The target is a DUF2188 domain-containing protein from Synechococcales: MECTQPERYAIQRLDNGSYLAIEDGEQRVYDVKVASEAYLFHTHEAALRAAQQLNQTGRGPVDVVKIEWEPTPDLSTNH

The starting design is a 78-residue minibinder: SNLNSSSLSYDEIVKELEAYVEENLPKVPDSPESYRKVYEDFMERIKKKAGGRLSQDMKDFIKFMFHIFVTEWRKRRQ

Here is the predicted structure of the unmutated complex.
């Protein structure tokens, strides 16, 4: 897929619903509440493989979720 | 000699990446610039093994897993 419509996949913790993000400037992983701030994979397979590594090595439980490239702020963002 | 085997699997790469982090992070200053260089050196190494190119899938995976391993290594260093 090479058009401007991205396929995006994030990794979400199952216990609290946070998404995993990275911070290049600090070379670290951290939790975010907003999917638009999460680390996004271009394909489901890459995200699935990363989630599997996390689950198999005791860093989970996590799952892969598909993310719209532009989460709509008018959905439920009045908070 | 030729590359051993044709393609690199996700499992092989993650094992190499984890070992690379464990071996190389103790040798550099505790700074983001140093860790980024370790990442870039690993990426060049893997590109050579893969015949000069990495798929976007593999780039996404390695970048993510590198940050996981560095985060955990830095915590153990404490």
């Amino acid at each position: 897929m090479e058009c401007t419509q991205p396929e995006r996949y994030a990794i979400q913790r199952l216990d609290n619903g946070s998404y995993l993000a990275i911070e290049d400037g600090e070379q670290r992983v951290y939790d975010v509440k907003v999917a638009s701030e999460a680390y996004l994979f271009h394909t489901h397979e890459a995200a699935l493989r990363a989630a599997q590594q996390l689950n198999q090595t005791g860093r989970g439980p996590v799952d892969v979720v598909k993310i719209e490239w532009e989460p709509t702020p008018d959905l439920s963002t009045n908070h | 000699s030729n590359l051993n085997s044709s393609s690199l699997s996700y499992d092989e790469i993650v094992k190499e990446l984890e070992a690379y982090v464990e071996e190389n992070l103790p040798k550099v200053p505790d700074s983001p610039e140093s860790y980024r260089k370790v990442y870039e050196d690993f990426m060049e190494r893997i590109k050579k093994k893969a015949g000069g190119r990495l798929s976007q899938d593999m780039k996404d995976f390695i970048k993510f897993m590198f940050h996981i391993f560095v985060t955990e290594w830095r915590k153990r260093r404490q």

All structures and binding effects here are computed, not measured.

The first trial combines F61T, H67K and T71E in the binder's third helix. F61 lies against the target's R49, A50 and Q53; H67 rests on its I22, Q27 and R28 and hydrogen-bonds to D24 and Q27; T71 bonds to its V29 backbone. The variant is predicted to bind about as well as the starting design, which remains the baseline. T61 finds the target's A46 backbone, K67 keeps only I22, and E71 lies along Q27 to V29. A new salt bridge from binder E18 to target R59 may help offset the lost bonds.

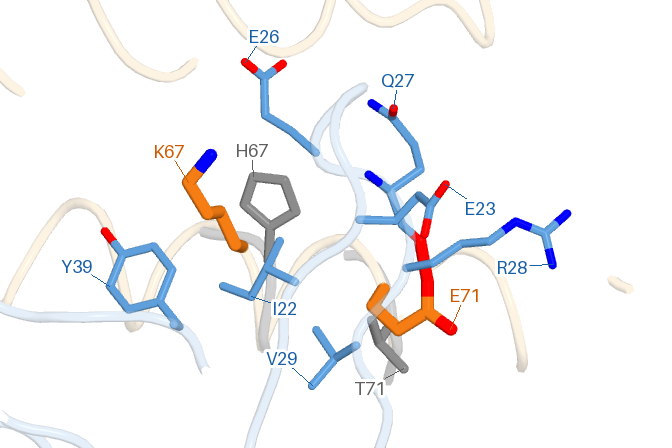
H67K and T71E near target I22, Q27, R28 and V29, with old side chains gray, new ones orange and target residues blue. Throughout, dashed lines are the polar contacts of just the one model drawn; only those that persist from model to model count as bonds in the text.

Next come D11Q and V14T in the first helix, where D11 hydrogen-bonds to target Q53 and V14 leans on it. Predicted affinity decreases relative to the baseline. Q11 finds no stable partner, while T14 still touches Q53. Putting a hydroxyl in place of a methyl may be the cost, but the two effects cannot be separated.

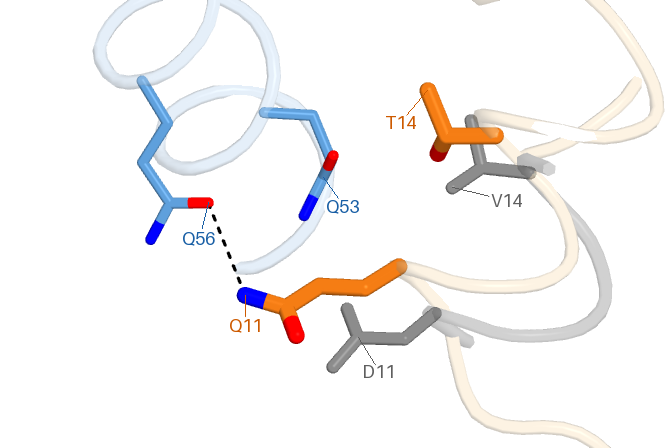
D11Q and V14T with target Q53 and Q56.

Trial 3 makes P32W, F64I and H67F. P32 touches target G25, H67 bonds to D24 and Q27, and F64 sits among the target's I11, L20, Y39, F41, A50 and L54. The computed call is strongly unfavorable. W32 gains contacts from E26 to R28, but F67 retains only Q27, and I64 no longer reaches I11, L20, A50 or L54. Isoleucine is probably too short to fill this hydrophobic pocket.

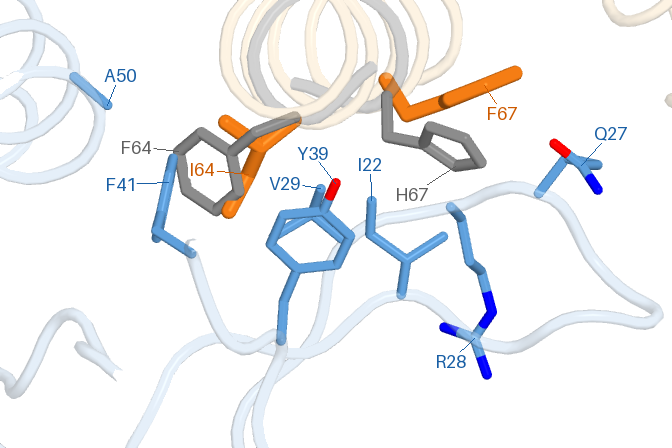
F64I and H67F with target I22, Q27, Y39, F41 and A50.

Trial 4 pairs R36K with E72K. R36 grazes target Q27, and E72 forms a salt bridge with target R59. With both lysines in place, the modelled binder matches the baseline, which stays. K36 has no lasting contact, and K72 still lies against R59 despite the charge reversal, so that salt bridge appears dispensable.

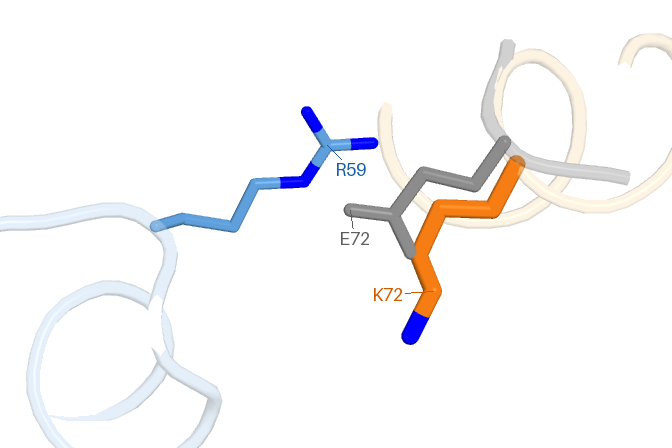
E72K beside target R59.

Trial 5 introduces R36Y, K63Y and T71L. R36 skims target Q27, K63 lies on the target's I22 and Y39 and pairs with D24, and T71 bonds to the V29 backbone. The calculations indicate that this set disfavors complex formation. Y63 keeps the lysine's partners, now through a neutral hydrogen bond, but binder H67 loses D24. Y36 stays clear of the target and L71 hardly reaches V29, so several changes could be responsible.

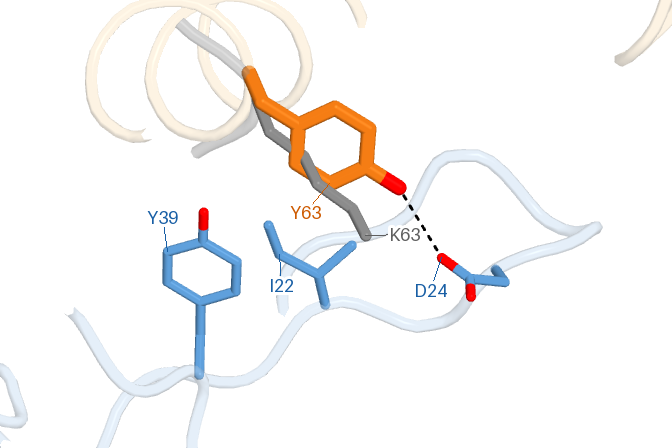
K63Y with target I22, D24 and Y39.

Trial 6 brings D11N, F66L and E72K, at positions facing the target's Q53, Q27 (only lightly) and R59, respectively. Binding is predicted to be looser than the baseline's. N11 switches its hydrogen bond to target R49, L66 remains marginal, K72 drifts from R59, and binder H67 again loses D24. Since E72K was tolerated before, suspicion falls more on the other two substitutions.

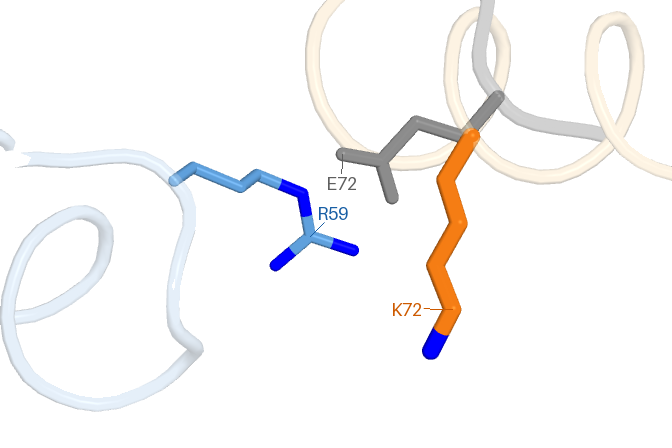
E72K and target R59.

Trial 7 tests Y10R, H67R and T71W. Y10 covers the target's E45, A46 and R49, H67 bonds to D24 and Q27, and T71 to the V29 backbone. Computed affinity drops sharply. R67 gains a salt bridge to D24 and W71 keeps the backbone bond, but R10 puts a positive charge beside target R49, and binder D60 loses its hold on F41 and the H42 backbone. Repulsion and a disturbed fit plausibly outweigh the gains.

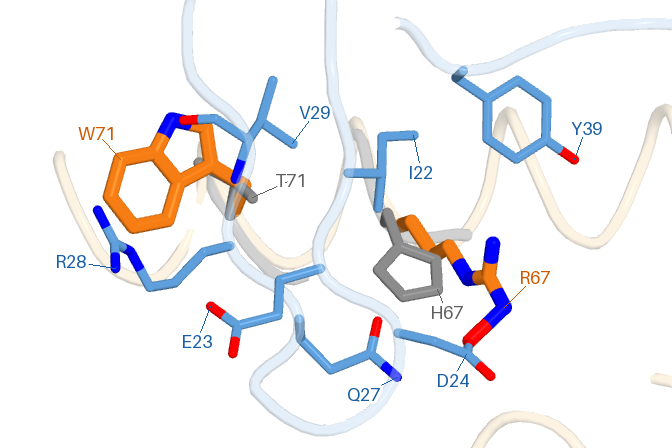
H67R and T71W with target I22, D24, R28 and V29.

Trial 8 combines K59R, D60E and H67L. Binder K59 brushes target Y39, D60 nestles against F41 and bonds to Y39 and H42, and H67 bonds to D24 and Q27. The predicted effect is neutral, and the baseline stands. The new arginine has no steady partner, E60 preserves the bonds to H42, and L67 rests on I22 and Q27. Nonpolar contact seems an adequate replacement for the histidine's hydrogen bonds.

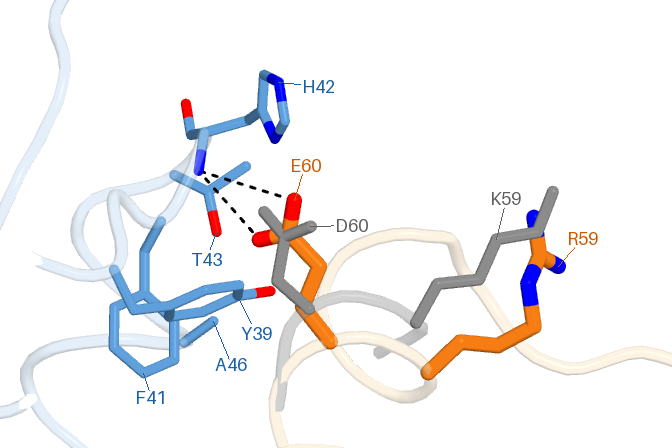
D60E and K59R with target Y39, F41, H42 and T43.

Trial 9 makes D57M, I68F and T71L. D57 hydrogen-bonds to target T43 near the like-charged E45, I68 sits on V29, L54 and R59, and T71 bonds to the V29 backbone. With these substitutions, the binder falls far short of the baseline in the model. M57 touches T43 and A46, while F68 loses V29 and L71 only skims it. The larger side chains may fit poorly against the target's V29 strand.

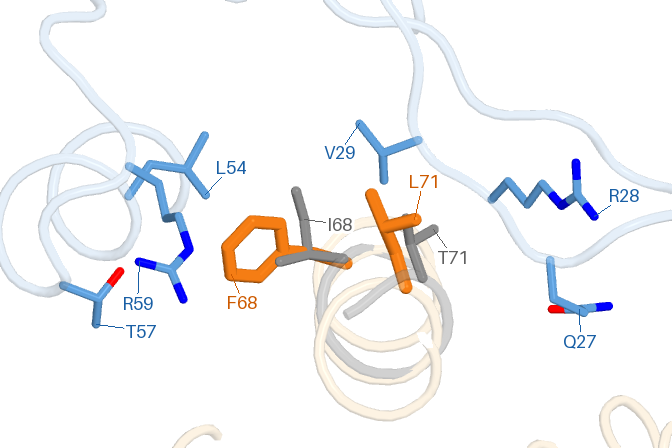
I68F and T71L with target V29, L54 and R59.

Trial 10 pairs V14L with F61L; both old residues touch target Q53, and F61 also covers R49 and A50. The calculations find the pair neutral toward complex formation, so it is not kept. L61 gives up Q53 while L14 extends to R49. As in the first trial, position 61 seems able to do without a ring.

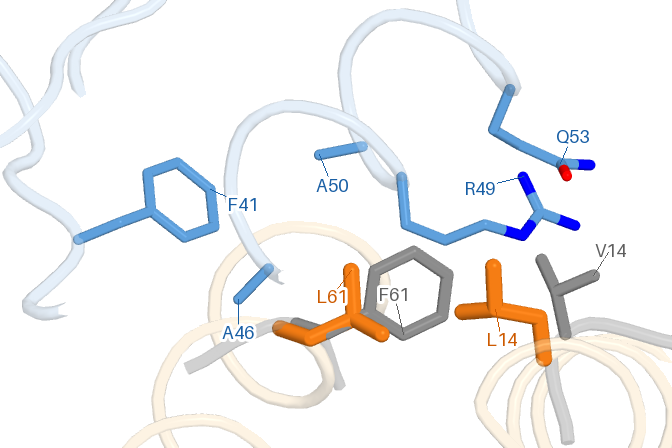
F61L and V14L with target R49, A50 and Q53.

Trial 11 applies F64G and H67E to the residue in the target's hydrophobic pocket and the one bonded to its D24 and Q27. The binder is predicted to be far looser. No reliable bound arrangement emerges, so there are no new contacts to read. Glycine would empty the pocket and destabilize the helix, and glutamate could repel target D24.

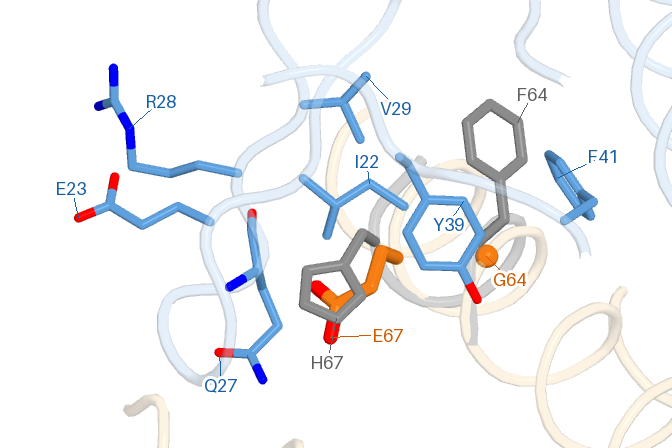
H67E and F64G with target I22, Q27, Y39 and F41.

Trial 12 introduces F61D, I68V and E72I. F61 lies on the target's R49, A50 and Q53, I68 on V29, L54 and R59, and E72 pairs with R59. Expected affinity decreases. D61 now bonds to the target's Y39 and H42, where binder D60 sat, suggesting that the helix has shifted. V68 keeps only L54, and I72 moves to target T57. The new polar bonds apparently do not repay the lost packing.

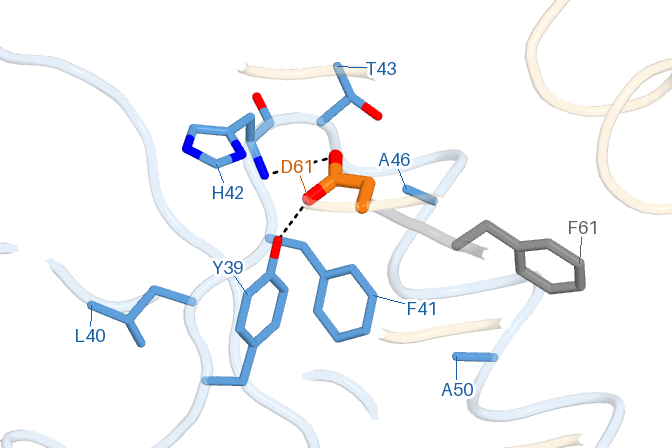
F61D with target Y39, F41, H42 and A46.

Trial 13 pairs D57P with D60E. D57 bonds to target T43 close to E45, and D60 bonds to Y39 and H42. The computed call is favorable, and this design becomes the baseline. P57 rests on T43 and E45 without the charge repulsion, and proline often suits the start of a helix. The longer E60 bonds to the backbone of H42 and T43 and to the T43 side chain, while binder Y10 gains a bond to E45. D60E brought no gain in trial 8, so the proline or the pairing probably matters.

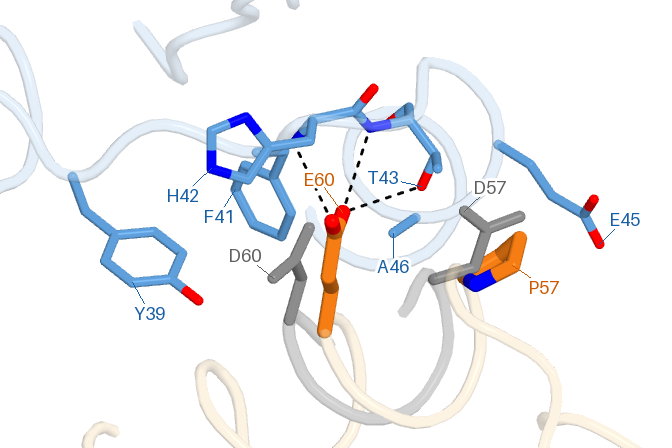
D60E and D57P with target F41, H42, T43 and E45.

Trial 14 makes Y10T, P57V and F69W. Y10 bonds to target E45 and lies on R49, P57 touches T43 and E45, and F69 grazes R59. With these in place, the modelled binder greatly underperforms the new baseline. T10 loses E45, V57 adds A46, and W69 stays peripheral. Both replacements of Y10 accompany large losses, which suggests that its ring and reach matter, though neither was tested alone.

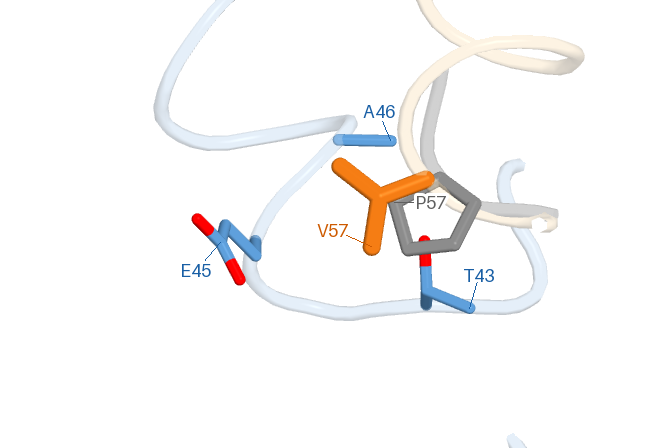
P57V with target T43, E45 and A46.

Trial 15 replaces two prolines, with P32N next to target G25 and P57H next to T43 and E45. The calculations indicate that this disfavors the complex. N32 gains a bond to the G25 backbone and H57 adds A46, so the contacts explain little. The prolines may help by holding the binder's local shape.

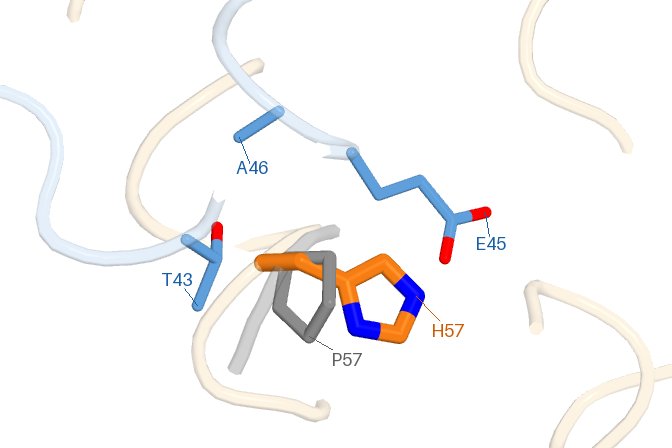
P57H with target T43, E45 and A46.

Trial 16 combines Y39R, K63Y and H67L. The binder's Y39 has no stable contact, K63 now only brushes the target's Y39, and H67 touches I22 and bonds to D24 and Q27. The variant is predicted to bind more tightly and becomes the baseline. Y63 lies on the target's I22 and Y39 and bonds to D24, L67 covers I22 and Q27, and R39 bonds to Q27. The histidine's polar roles seem to pass to other residues while nonpolar packing improves. Neither K63Y nor H67L came with a gain earlier, so context appears important.

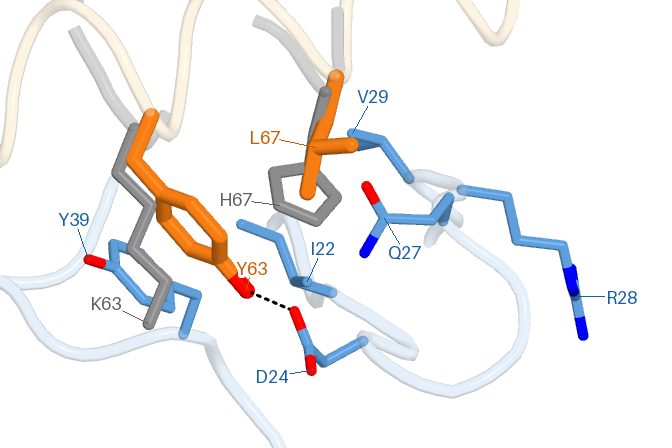
H67L and K63Y with target I22, D24, Q27 and Y39.

Trial 17 tests D11P and F66H, where D11 bonds to target Q53 and F66 skims Q27. Predicted affinity is maintained, and the baseline is unchanged. Both new residues make only glancing contact. The bond to Q53 thus looks optional here, and its loss alone is unlikely to explain trials 2 and 6.

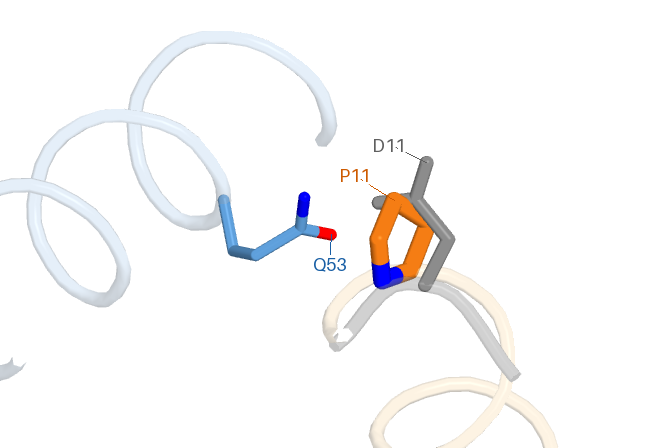
D11P beside target Q53.

Trial 18 makes Q56T, L67I and E72W. Q56 grazes target T43, L67 rests on I22 and Q27, and E72 pairs with R59. The computed verdict is unfavorable. T56 remains marginal and I67 adds R28 and V29, but W72 merely lies against R59, which also loses its salt bridge to binder E18. Leaving that arginine unpaired may be costly, as may isoleucine's branching within a helix.

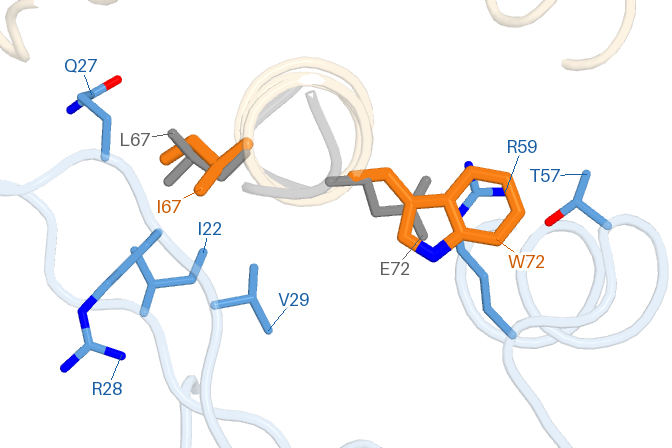
L67I and E72W with target I22, Q27, V29 and R59.

The best design is that of trial 16, carrying Y39R, D57P, D60E, K63Y and H67L. It has a confidently modelled interface and is predicted to bind far better than the starting design.

Its sequence is: SNLNSSSLSYDEIVKELEAYVEENLPKVPDSPESYRKVREDFMERIKKKAGGRLSQPMKEFIYFMFLIFVTEWRKRRQ

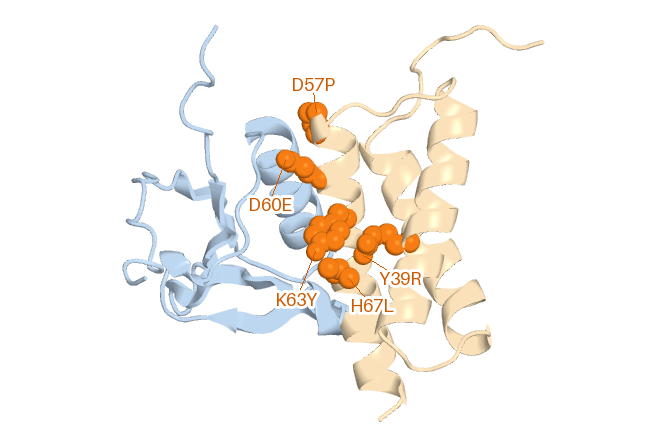
The final complex, with the target pale blue, the binder pale orange and side chains that differ from the start as orange spheres.

The predictions favor a binder whose third helix carries most of the interface. At its center, F64 fills the pocket formed by the target's I11, L20, Y39, F41, A50 and L54, flanked by hydrophobic F61, M65 and I68. Toward the target's H42, T43 and E45, they favor a compact, uncharged proline at 57, a glutamate at 60 that reaches the backbone, and the retained Y10. Around the target's I22, D24 and Q27, they favor tyrosine at 63, leucine at 67 and arginine at 39 together.

Because substitutions always came in groups, the warnings are inferences. The models argue against shrinking F64, resizing I68, replacing P32 or P57, and putting a large hydrophobe at 71. They also discourage positive charge at 10 beside target R49, and acids at 61 or 67. Additional contacts alone do not reliably improve predicted binding to this target.